Target, a CoA-binding domain-containing protein: MSFDCKLQGSQATDVDVKCILENAKTVAVVGLSPKKENPSNEVAKYLQDNGFRVIPVNPNCQEILGEKCYPDLESIPEHVDVVDIFRKVDAIPAIVDEAVKIGAGTVWMQLGLEHEEAAQRARQAGLQVVMNKCTKIEHARYFGDKKNTL
Binder, the starting design: MDQFERLLELYERYMRSLEENGGGSEETEELLFGIQMYIFMIIEEFKLRLEERRRRRRRRRRQ

Modelled complex:
């Protein structure tokens, strides 16, 4: 079920962001807020509108954006292509360890979030890593060129 | 426009939470995190538009 989007280079750290978004179907959004004004909610709604299966990960909610919430990644009963992280940087190592345990395809740390040590653990386990990018912005950059939507 | 107005709503909620709950509360900190991320998103979109304008200008000079 996983697909390889690693770029040719000197290190296995480079990934093709367009390839990841083009091939992903299921996105677990960790730290997804039920509040519409929150960026995590806006990004998750965008992903839903563009055909992704969004799985909210939030231990404090039952449902967000019409989808059942799970308290953690390990409780999700299906394969996850992308783990999209909207949590403070000190929470990232634990989330990455969970992503590794469930065999997710990619760990994605949103804008302003980087954690190189956790990224290396994920890469060593065979996962792809994206840091300091927004899934919505990158998706719109590569696939959202329809002018009539403006 | 929608994103900027959501940032304004987040900011208003942050100010209210700061007054009612204080700066160390979980709600206030979550709102601040959201504001910071929205600011990063706005800046990133602006940077991408600026890069596109620069590419168009370089393309015209080659013609």

The binder is a small protein whose two helices lie on the target. The site mixes charge with grease. Lys35, Lys36, Glu37 and Asn38 form a loop beside a helix carrying Pro39, Glu42 and Val43. Phe86, Arg87, Lys88, Gln110, Leu111, Gly112 and Leu113 make up the middle. Cys134, Lys136, Ile137, Ala140 and Arg141 lie at the far end. Every structure and every binding effect described here is computed, and none has been measured.

## Step 1: positions 13 and 40

The parent sequence is the starting design, and the step is R13Y/F40Y. On the binder's first helix, Arg13 forms a salt bridge with target Glu37, close to Lys35. On the second, Phe40 lies against Leu111 and Gly112. Can tyrosine serve at both places?

The result is a predicted loss, so the parent sequence stays. Tyr40 keeps both of Phe40's neighbours, but Tyr13 holds nothing steadily, and binder Arg6 loses its contacts with Glu37 and Glu42. Probably the missing charge at 13 matters, since tyrosine cannot form arginine's salt bridge.

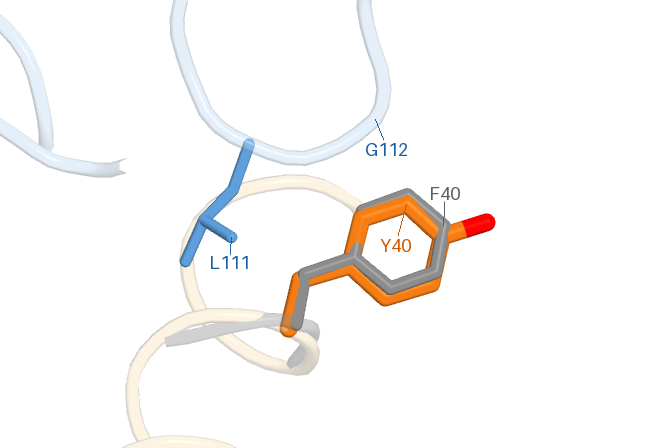
F40Y beside target Leu111 and Gly112, with the old side chain in gray, the new one in orange and the target's residues in blue. Each close-up shows one of several predicted models, with close polar atoms joined by dashes; a bond that most other predictions lack is treated as absent in the text.

## Step 2: positions 6, 29, 34 and 44

The substitutions are R6K/E29D/G34E/E44L. Arg6 pairs with target Glu42, Glu29 pairs with Lys88, and Gly34 only grazes Asn38 and Pro39. Glu44 lies against Leu111 and Ile137, with the like-charged Glu138 nearby. What do four changes at once do?

Predicted binding is much weaker, and the parent sequence is unchanged. The model finds no placement of this variant that can be trusted, so there are no new contacts to read and no substitution can be singled out.

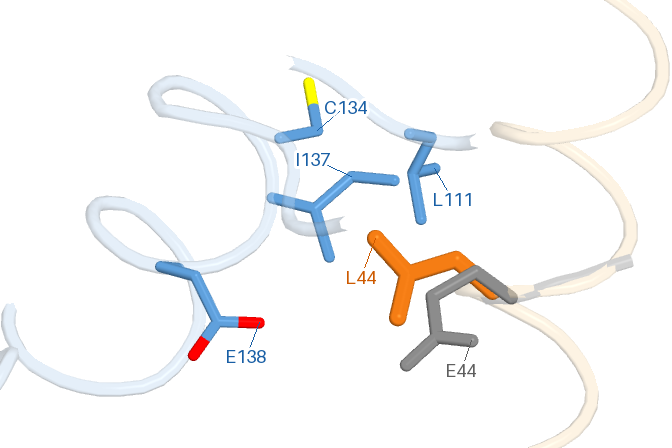
E44L, with the variant laid onto the earlier design's pose, near target Leu111, Cys134, Ile137 and Glu138.

## Step 3: positions 27, 29, 38 and 40

Now the parent sequence takes E27W/E29Q/Y38T/F40I. Glu27 touches nothing steadily, and Glu29 bridges to Lys88. Tyr38 covers Asn38 and Pro39 and hydrogen-bonds to Glu42, while Phe40 rests on Leu111 and Gly112. Does the interface survive?

This is a far poorer predicted binder, and it is dropped. Trp27 finds Lys35 and Gln29 hydrogen-bonds to Lys88, but Ile40 loses Gly112 and Thr38 only brushes Pro39. A likely contributor is size: threonine is too small to cover what tyrosine covered.

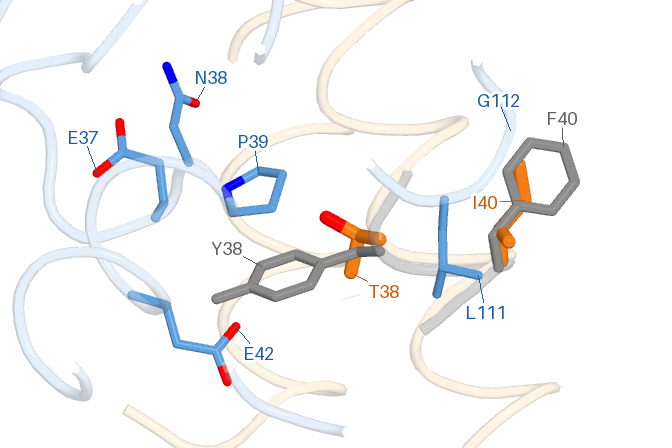
Y38T and F40I, with target Glu37, Asn38, Pro39, Glu42, Leu111 and Gly112.

## Step 4: positions 40 and 41

The pair F40I/M41Y alters neighbours on the second helix. Phe40 sits on Leu111 and Gly112; Met41 reaches Leu111, Cys134 and Ile137. Would a ring at 41 make up for a smaller side chain at 40?

It does not: the predicted loss is large, and the parent sequence remains the starting design. Tyr41 keeps only Cys134, Ile40 keeps only Leu111, and binder Met37 lets go of Pro39 and Gln110. Perhaps the rigid ring fits this crowded spot less well than flexible methionine.

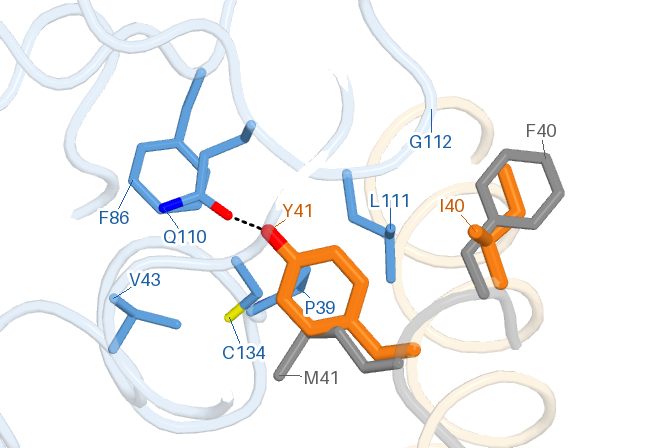
M41Y and F40I, with target Pro39, Val43, Phe86, Gln110, Leu111, Gly112 and Cys134.

## Step 5: positions 40 and 52

Here the substitutions are F40R/E52R. Phe40 again covers Leu111 and Gly112, and Glu52, further along the helix, has no steady partner. What follows from placing two positive charges here?

Predicted binding is stronger, and both arginines pass into the new parent sequence. Arg40 rests on the same two residues as Phe40 did. Arg52 hydrogen-bonds to the backbone of Ala140, and binder Glu45 now bridges to Lys136. The new polar contacts at the far end plausibly help, but the two substitutions are not separated.

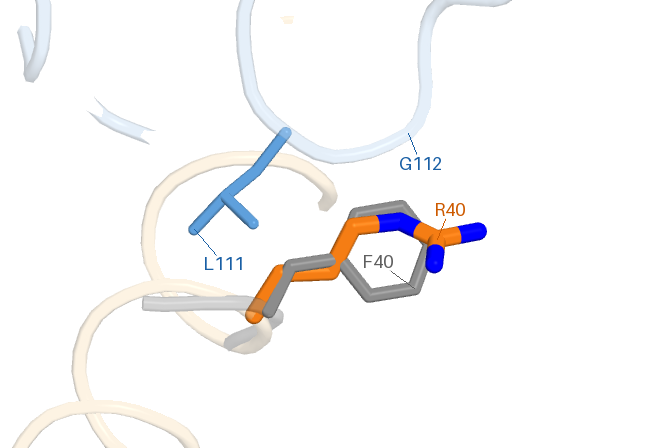
F40R beside target Leu111 and Gly112.

## Step 6: positions 33 and 48

The step is F33H/L48F. Phe33 nestles among Phe86, Arg87, Lys88 and Leu113, and Leu48 lies on Ala140 and Arg141. Is one ring as good as another at 33, and is a larger side chain welcome at 48?

The variant is a poorer predicted binder, and the parent sequence stands. His33 hydrogen-bonds to the backbone of Phe86 but no longer packs against Phe86 or Leu113. Phe48 loses Ala140, and Arg52 loses its hydrogen bond there. The bulk at 48 may be disturbing that bond.

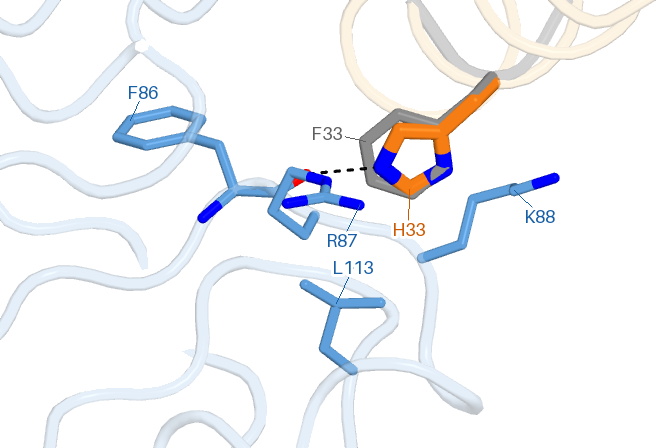
F33H, with target Phe86, Arg87, Lys88 and Leu113.

## Step 7: positions 3 and 51

Next comes Q3I/E51K. Gln3 makes only light contact with Glu42 and Lys136, and Glu51 has no steady contact. Can substitutions at such quiet positions matter?

They can: there is a predicted loss, and neither is kept. Ile3 still only skims Glu42, and Lys51 touches nothing. Elsewhere, Glu45 loses its bridge to Lys136, while Tyr38 gains a hydrogen bond to the backbone of Glu37. These mixed shifts do not explain the result.

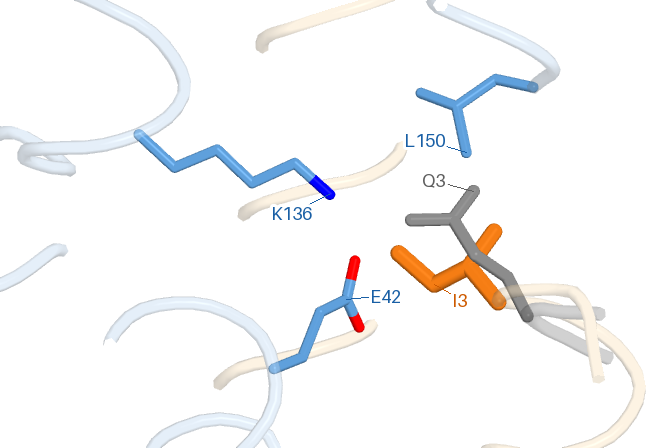
Q3I, with target Glu42, Lys136 and Leu150.

## Step 8: positions 44 and 61

The parent sequence receives E44A/R61H. Glu44 packs against Leu111, and Arg61, near the end of the chain, has no steady contact. How much does trimming Glu44 cost?

Predicted binding is essentially unchanged, so the parent sequence is retained. Ala44 lightly meets Leu111 and Ile137, and His61 is as idle as Arg61 was. Glu44 seems to contribute little here, perhaps because its charge has no partner on the target.

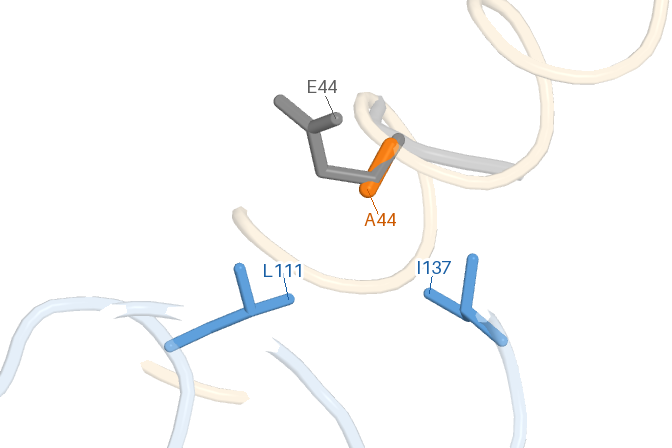
E44A beside target Leu111 and Ile137.

## Step 9: positions 45 and 48

The substitutions are E45D/L48W. Glu45 bridges to Lys136 and leans on Ile137, though the like-charged Glu42 is close. Leu48 covers Ala140 and Arg141. Do a shorter acid and a much larger ring suit the far end?

Predicted binding is weaker, and both are set aside. Asp45 has no steady contact. Trp48 keeps Arg141 but not Ala140, and Arg52 again loses its hydrogen bond to the backbone of Ala140. As with Phe48, the large ring may be crowding this corner.

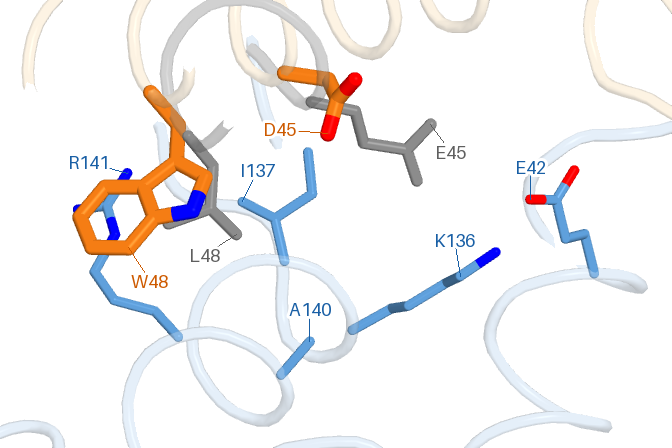
L48W and E45D, with target Glu42, Lys136, Ile137, Ala140 and Arg141.

## Step 10: positions 10, 33, 40 and 52

This step is L10I/F33L/R40M/R52Y. Leu10 packs on Glu37, Phe33 fills the space around Phe86, Arg87, Lys88 and Leu113, Arg40 covers Leu111 and Gly112, and Arg52 bonds to the backbone of Ala140. Which of these roles can be handed over?

Taken together, the four give a predicted loss, and the parent sequence holds. Ile10 and Met40 keep their predecessors' neighbours, but Leu33 keeps only Arg87. Tyr52 merely skims Asn148, so the lost hydrogen bond at Ala140 is a possible cause.

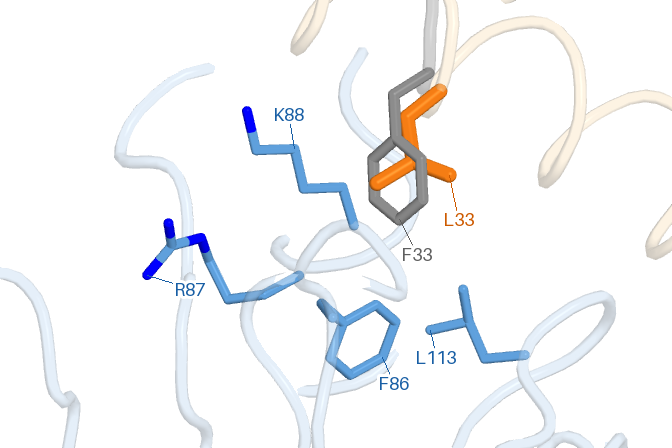
F33L, with target Phe86, Arg87, Lys88 and Leu113.

## Step 11: positions 10 and 37

Consider L10M/M37K. Leu10 lies on Glu37, while Met37 sits among Pro39, Phe86, Gln110 and Leu113. Will a charged chain settle where methionine was?

The variant is a far poorer predicted binder and goes no further. Met10 adds Pro39 to its contacts. Lys37 hydrogen-bonds to the backbone of Leu111 but gives up Leu113, and Met41 loses Leu111. A charge is probably costly among these largely nonpolar neighbours, though Met10 may share the blame.

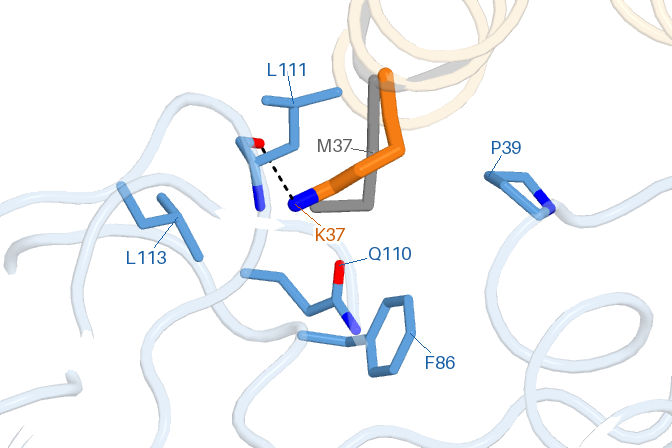
M37K, with target Pro39, Phe86, Gln110, Leu111 and Leu113.

## Step 12: positions 13, 37, 38 and 40

The step brings R13K/M37I/Y38M/R40L. Arg13 bridges to Glu37, Met37 touches Pro39, Phe86, Gln110 and Leu113, Tyr38 packs on Pro39 and hydrogen-bonds to Glu42, and Arg40 covers Leu111 and Gly112. Is keeping the positive charge at 13 enough?

Apparently not: the set is a predicted loss, and the parent sequence continues. Lys13 has no steady contact, and Arg6 loses both Glu37 and Glu42, as it does with Tyr13 in step 1. Ile37 drops Phe86 and Leu113, Met38 keeps Pro39, and Leu40 keeps Leu111. Losing the first helix's charged contacts is a likely part of the cost.

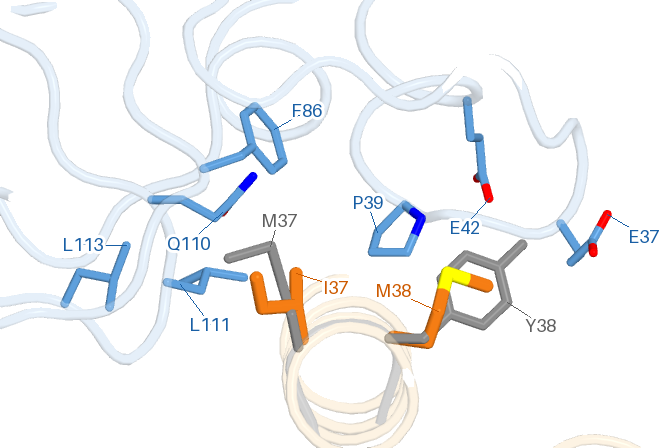
M37I and Y38M, with target Glu37, Pro39, Glu42, Phe86, Gln110, Leu111 and Leu113.

## Step 13: positions 29, 40, 45 and 51

Now try E29D/R40I/E45R/E51R. Glu29 bridges to Lys88, Arg40 lies on Leu111 and Gly112, Glu45 bridges to Lys136, and Glu51 is free of steady contact. What happens when two acids on this helix become bases?

A large predicted loss follows, and nothing is carried forward. No reliable placement emerges, so the contacts cannot explain it. Arg45 would set positive charge against Lys136, which may contribute.

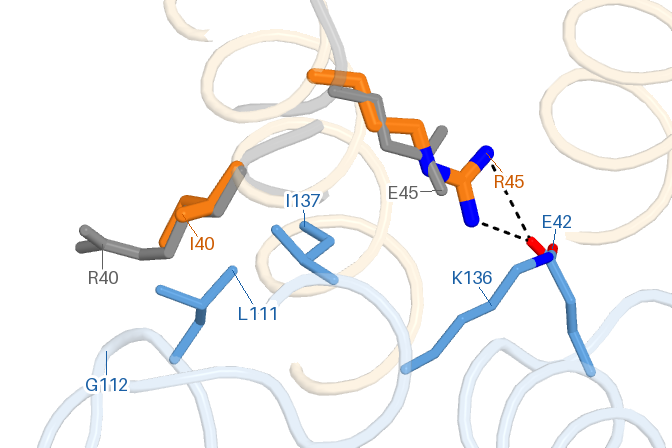
E45R and R40I, with target Glu42, Leu111, Gly112, Lys136 and Ile137.

## Step 14: positions 41 and 52

The substitutions are M41W/R52L. Met41 lies among Pro39, Val43 and Leu111, and Arg52 hydrogen-bonds to the backbone of Ala140. Might more surface at 41 outweigh a lost polar contact?

Predicted binding is much weaker, and the parent sequence is kept. Trp41 meets Glu42, Leu111, Lys136 and Ile137 but leaves Pro39 and Val43, and Leu52 holds nothing steadily. As with Tyr41, a bulky ring may simply fit poorly, though Leu52 could be equally responsible.

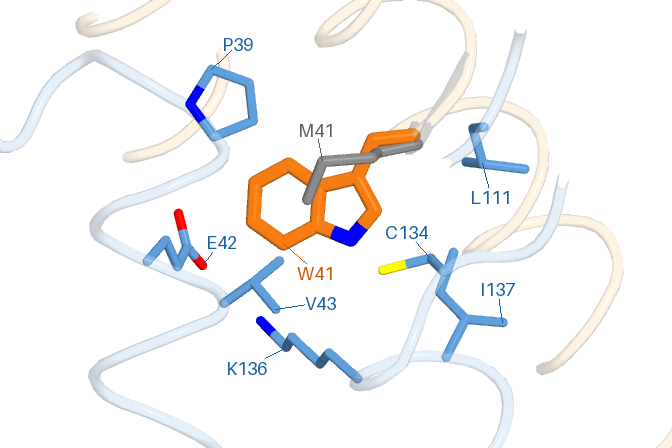
M41W, with target Pro39, Glu42, Val43, Leu111, Cys134, Lys136 and Ile137.

## Step 15: positions 13, 29, 33 and 44

The next set is R13Y/E29P/F33D/E44Y. Arg13 bridges to Glu37, Glu29 to Lys88, Phe33 packs around Phe86, Arg87, Lys88 and Leu113, and Glu44 touches Leu111. Can new contacts at 44 pay for the rest?

They do not, and this far poorer predicted binder is discarded. Tyr44 packs on Ile137 and hydrogen-bonds to Glu138 and Arg141, and Tyr13 hydrogen-bonds to Lys35. Pro29, however, has no steady contact, and Asp33 only grazes Lys88. A small, charged side chain is probably a poor replacement for Phe33's broad nonpolar surface.

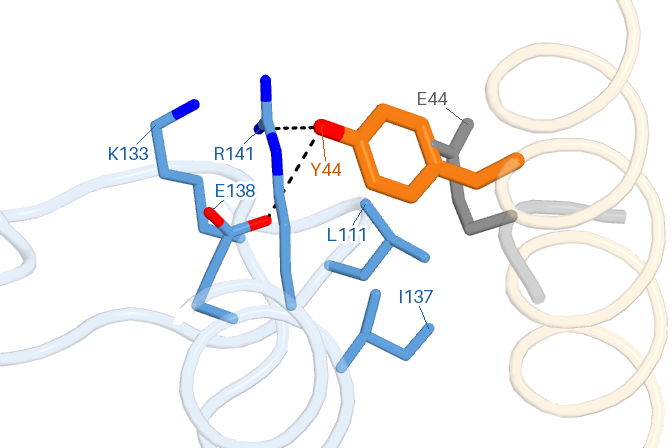
E44Y, with target Leu111, Lys133, Ile137, Glu138 and Arg141.

## Step 16: positions 33 and 38

The pair is F33L/Y38L. Phe33 packs against Phe86, Arg87, Lys88 and Leu113; Tyr38 packs on Pro39 and hydrogen-bonds to Glu42. Are the two rings needed?

The prediction barely moves, and the parent sequence stays in place. Leu33 retains Arg87 and Lys88, and Leu38 retains Pro39 without the hydrogen bond. Arg6 gains one to the backbone of Lys36. Leucine is nonpolar too, which may be why enough packing survives.

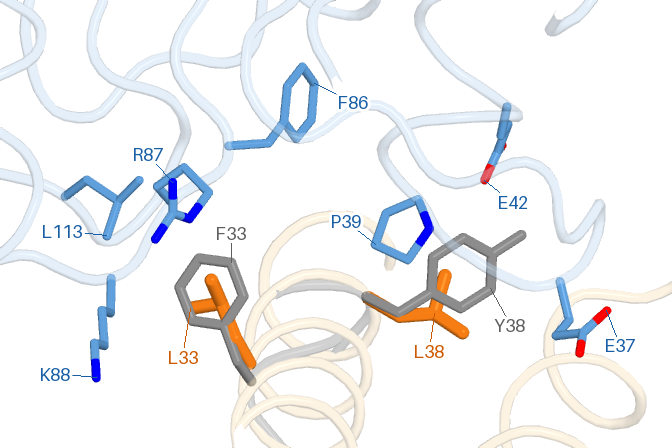
F33L and Y38L, with target Glu37, Pro39, Glu42, Phe86, Arg87, Lys88 and Leu113.

## Step 17: positions 29, 37, 38 and 45

The parent sequence takes E29S/M37T/Y38M/E45G. Glu29 bridges to Lys88, Met37 touches Pro39, Phe86, Gln110 and Leu113, Tyr38 packs on Pro39 and bonds to Glu42, and Glu45 bridges to Lys136 near Glu42. What is the effect of making three of these side chains smaller?

It is a predicted gain, and all four join the new parent sequence. Ser29 hydrogen-bonds to Lys88, and neighbouring Glu30 takes over the salt bridge, which may be why the acid at 29 can be spared. Thr37 keeps Pro39 and Gln110, Met38 keeps Pro39, and Gly45 barely reaches Ile137. Arg6 also hydrogen-bonds to the backbone of Lys36. No single substitution can claim the gain.

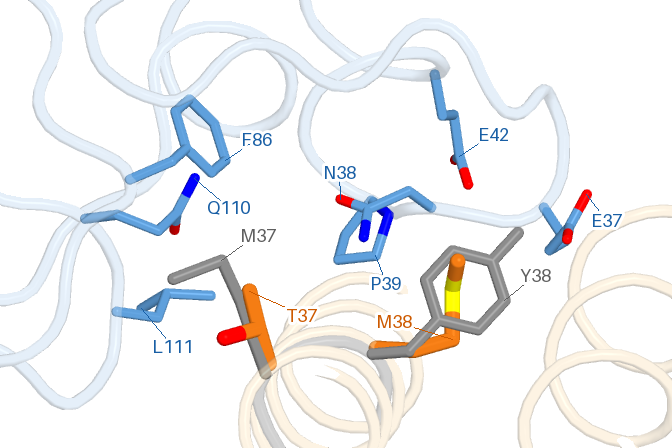
M37T and Y38M, with target Glu37, Asn38, Pro39, Glu42, Phe86, Gln110 and Leu111.

## Step 18: positions 9, 44, 45 and 51

From this parent sequence the step is E9R/E44D/G45F/E51I. Glu9 packs on Glu37 despite the like charge, Glu44 rests on Leu111 and Ile137, Gly45 just reaches Ile137, and Glu51 now bridges to Arg141. Does removing the clash at 9 help overall?

The whole set is a large predicted loss, so the parent sequence persists. Arg9 still packs on Glu37, and Asp44 keeps its neighbours but lies near Glu138. Phe45 gains little for its size, and Met41 loses Pro39 and Glu42. Ile51 cannot bridge to Arg141, a plausible part of the cost.

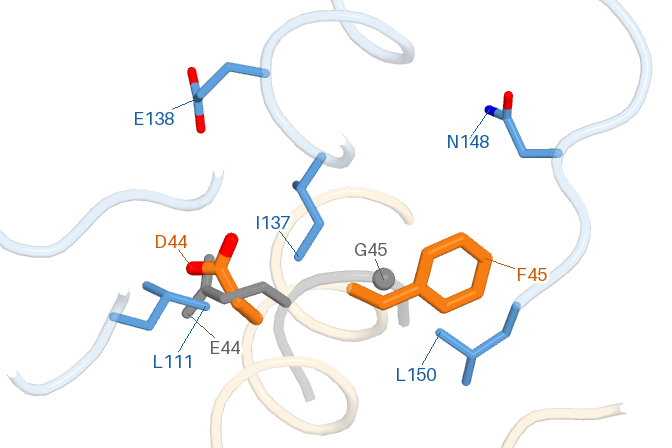
E44D and G45F, with target Leu111, Ile137, Glu138, Asn148 and Leu150.

## Step 19: positions 10 and 51

The step is L10I/E51A. Leu10 packs on Glu37, and Glu51 bridges to Arg141. Are such modest trims tolerated?

Predicted binding is far weaker, and the parent sequence is not replaced. Neither Ile10 nor Ala51 has a steady contact. Gln3 loses Glu42, and Arg6 loses its hydrogen bond to the backbone of Lys36. Alanine cannot replace Glu51's charge, which may explain part of the loss.

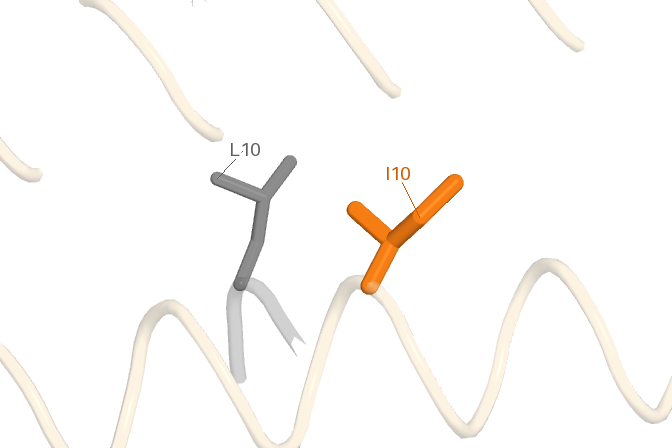
L10I, with the old binder laid onto the new pose and no target residue close enough to be drawn.

## The design that stands

The best predicted binder is the one from step 17, which is also predicted to bind better than the starting design. It carries E29S/M37T/Y38M/F40R/E45G/E52R.

Final design: MDQFERLLELYERYMRSLEENGGGSEETSELLFGIQTMIRMIIEGFKLRLERRRRRRRRRRRQ

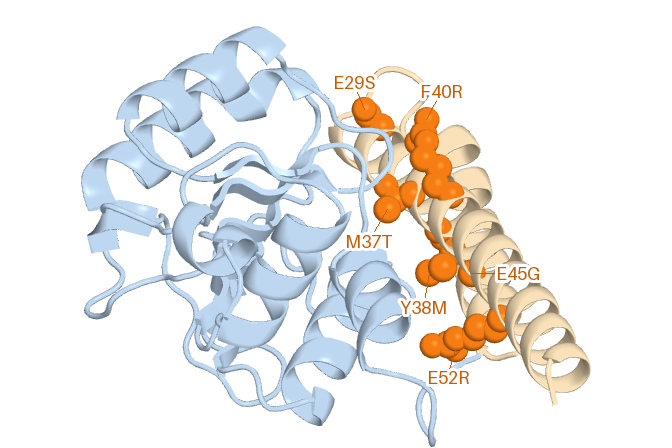
The whole final complex, with the target in pale blue, the binder in pale orange and the side chains that differ from the start as orange spheres.

## What this target wants from a binder

The predictions favor a first helix that meets Glu37 and Glu42 with arginines at 6 and 13, with leucine at 10 beside them. Tyrosine or lysine at 13 appears only in losing sets.

In the middle, they favor nonpolar side chains at 33 and 41. Phenylalanine suits 33, and leucine there is tolerated alongside Y38L; histidine and aspartate come with losses. Methionine at 41 outlasts both tyrosine and tryptophan. Position 37 accepts threonine in the winning set, while lysine accompanies a large loss. Position 38 needs enough nonpolar reach to cover Pro39, which methionine supplies. Arginine at 40 outlasts every replacement tried, although its contacts do not show why.

At the far end, the predictions favor leucine at 48, glutamate at 51 facing Arg141, and arginine at 52 bonding to the backbone of Ala140. Large rings at 48 are best avoided. Lys88 wants an acid nearby, and Glu30 can fill that role when 29 is serine. Glycine is accepted at 45, where arginine and phenylalanine appear only in heavily losing sets.

Almost all of these lessons come from substitutions made together, so they are leanings to test one at a time.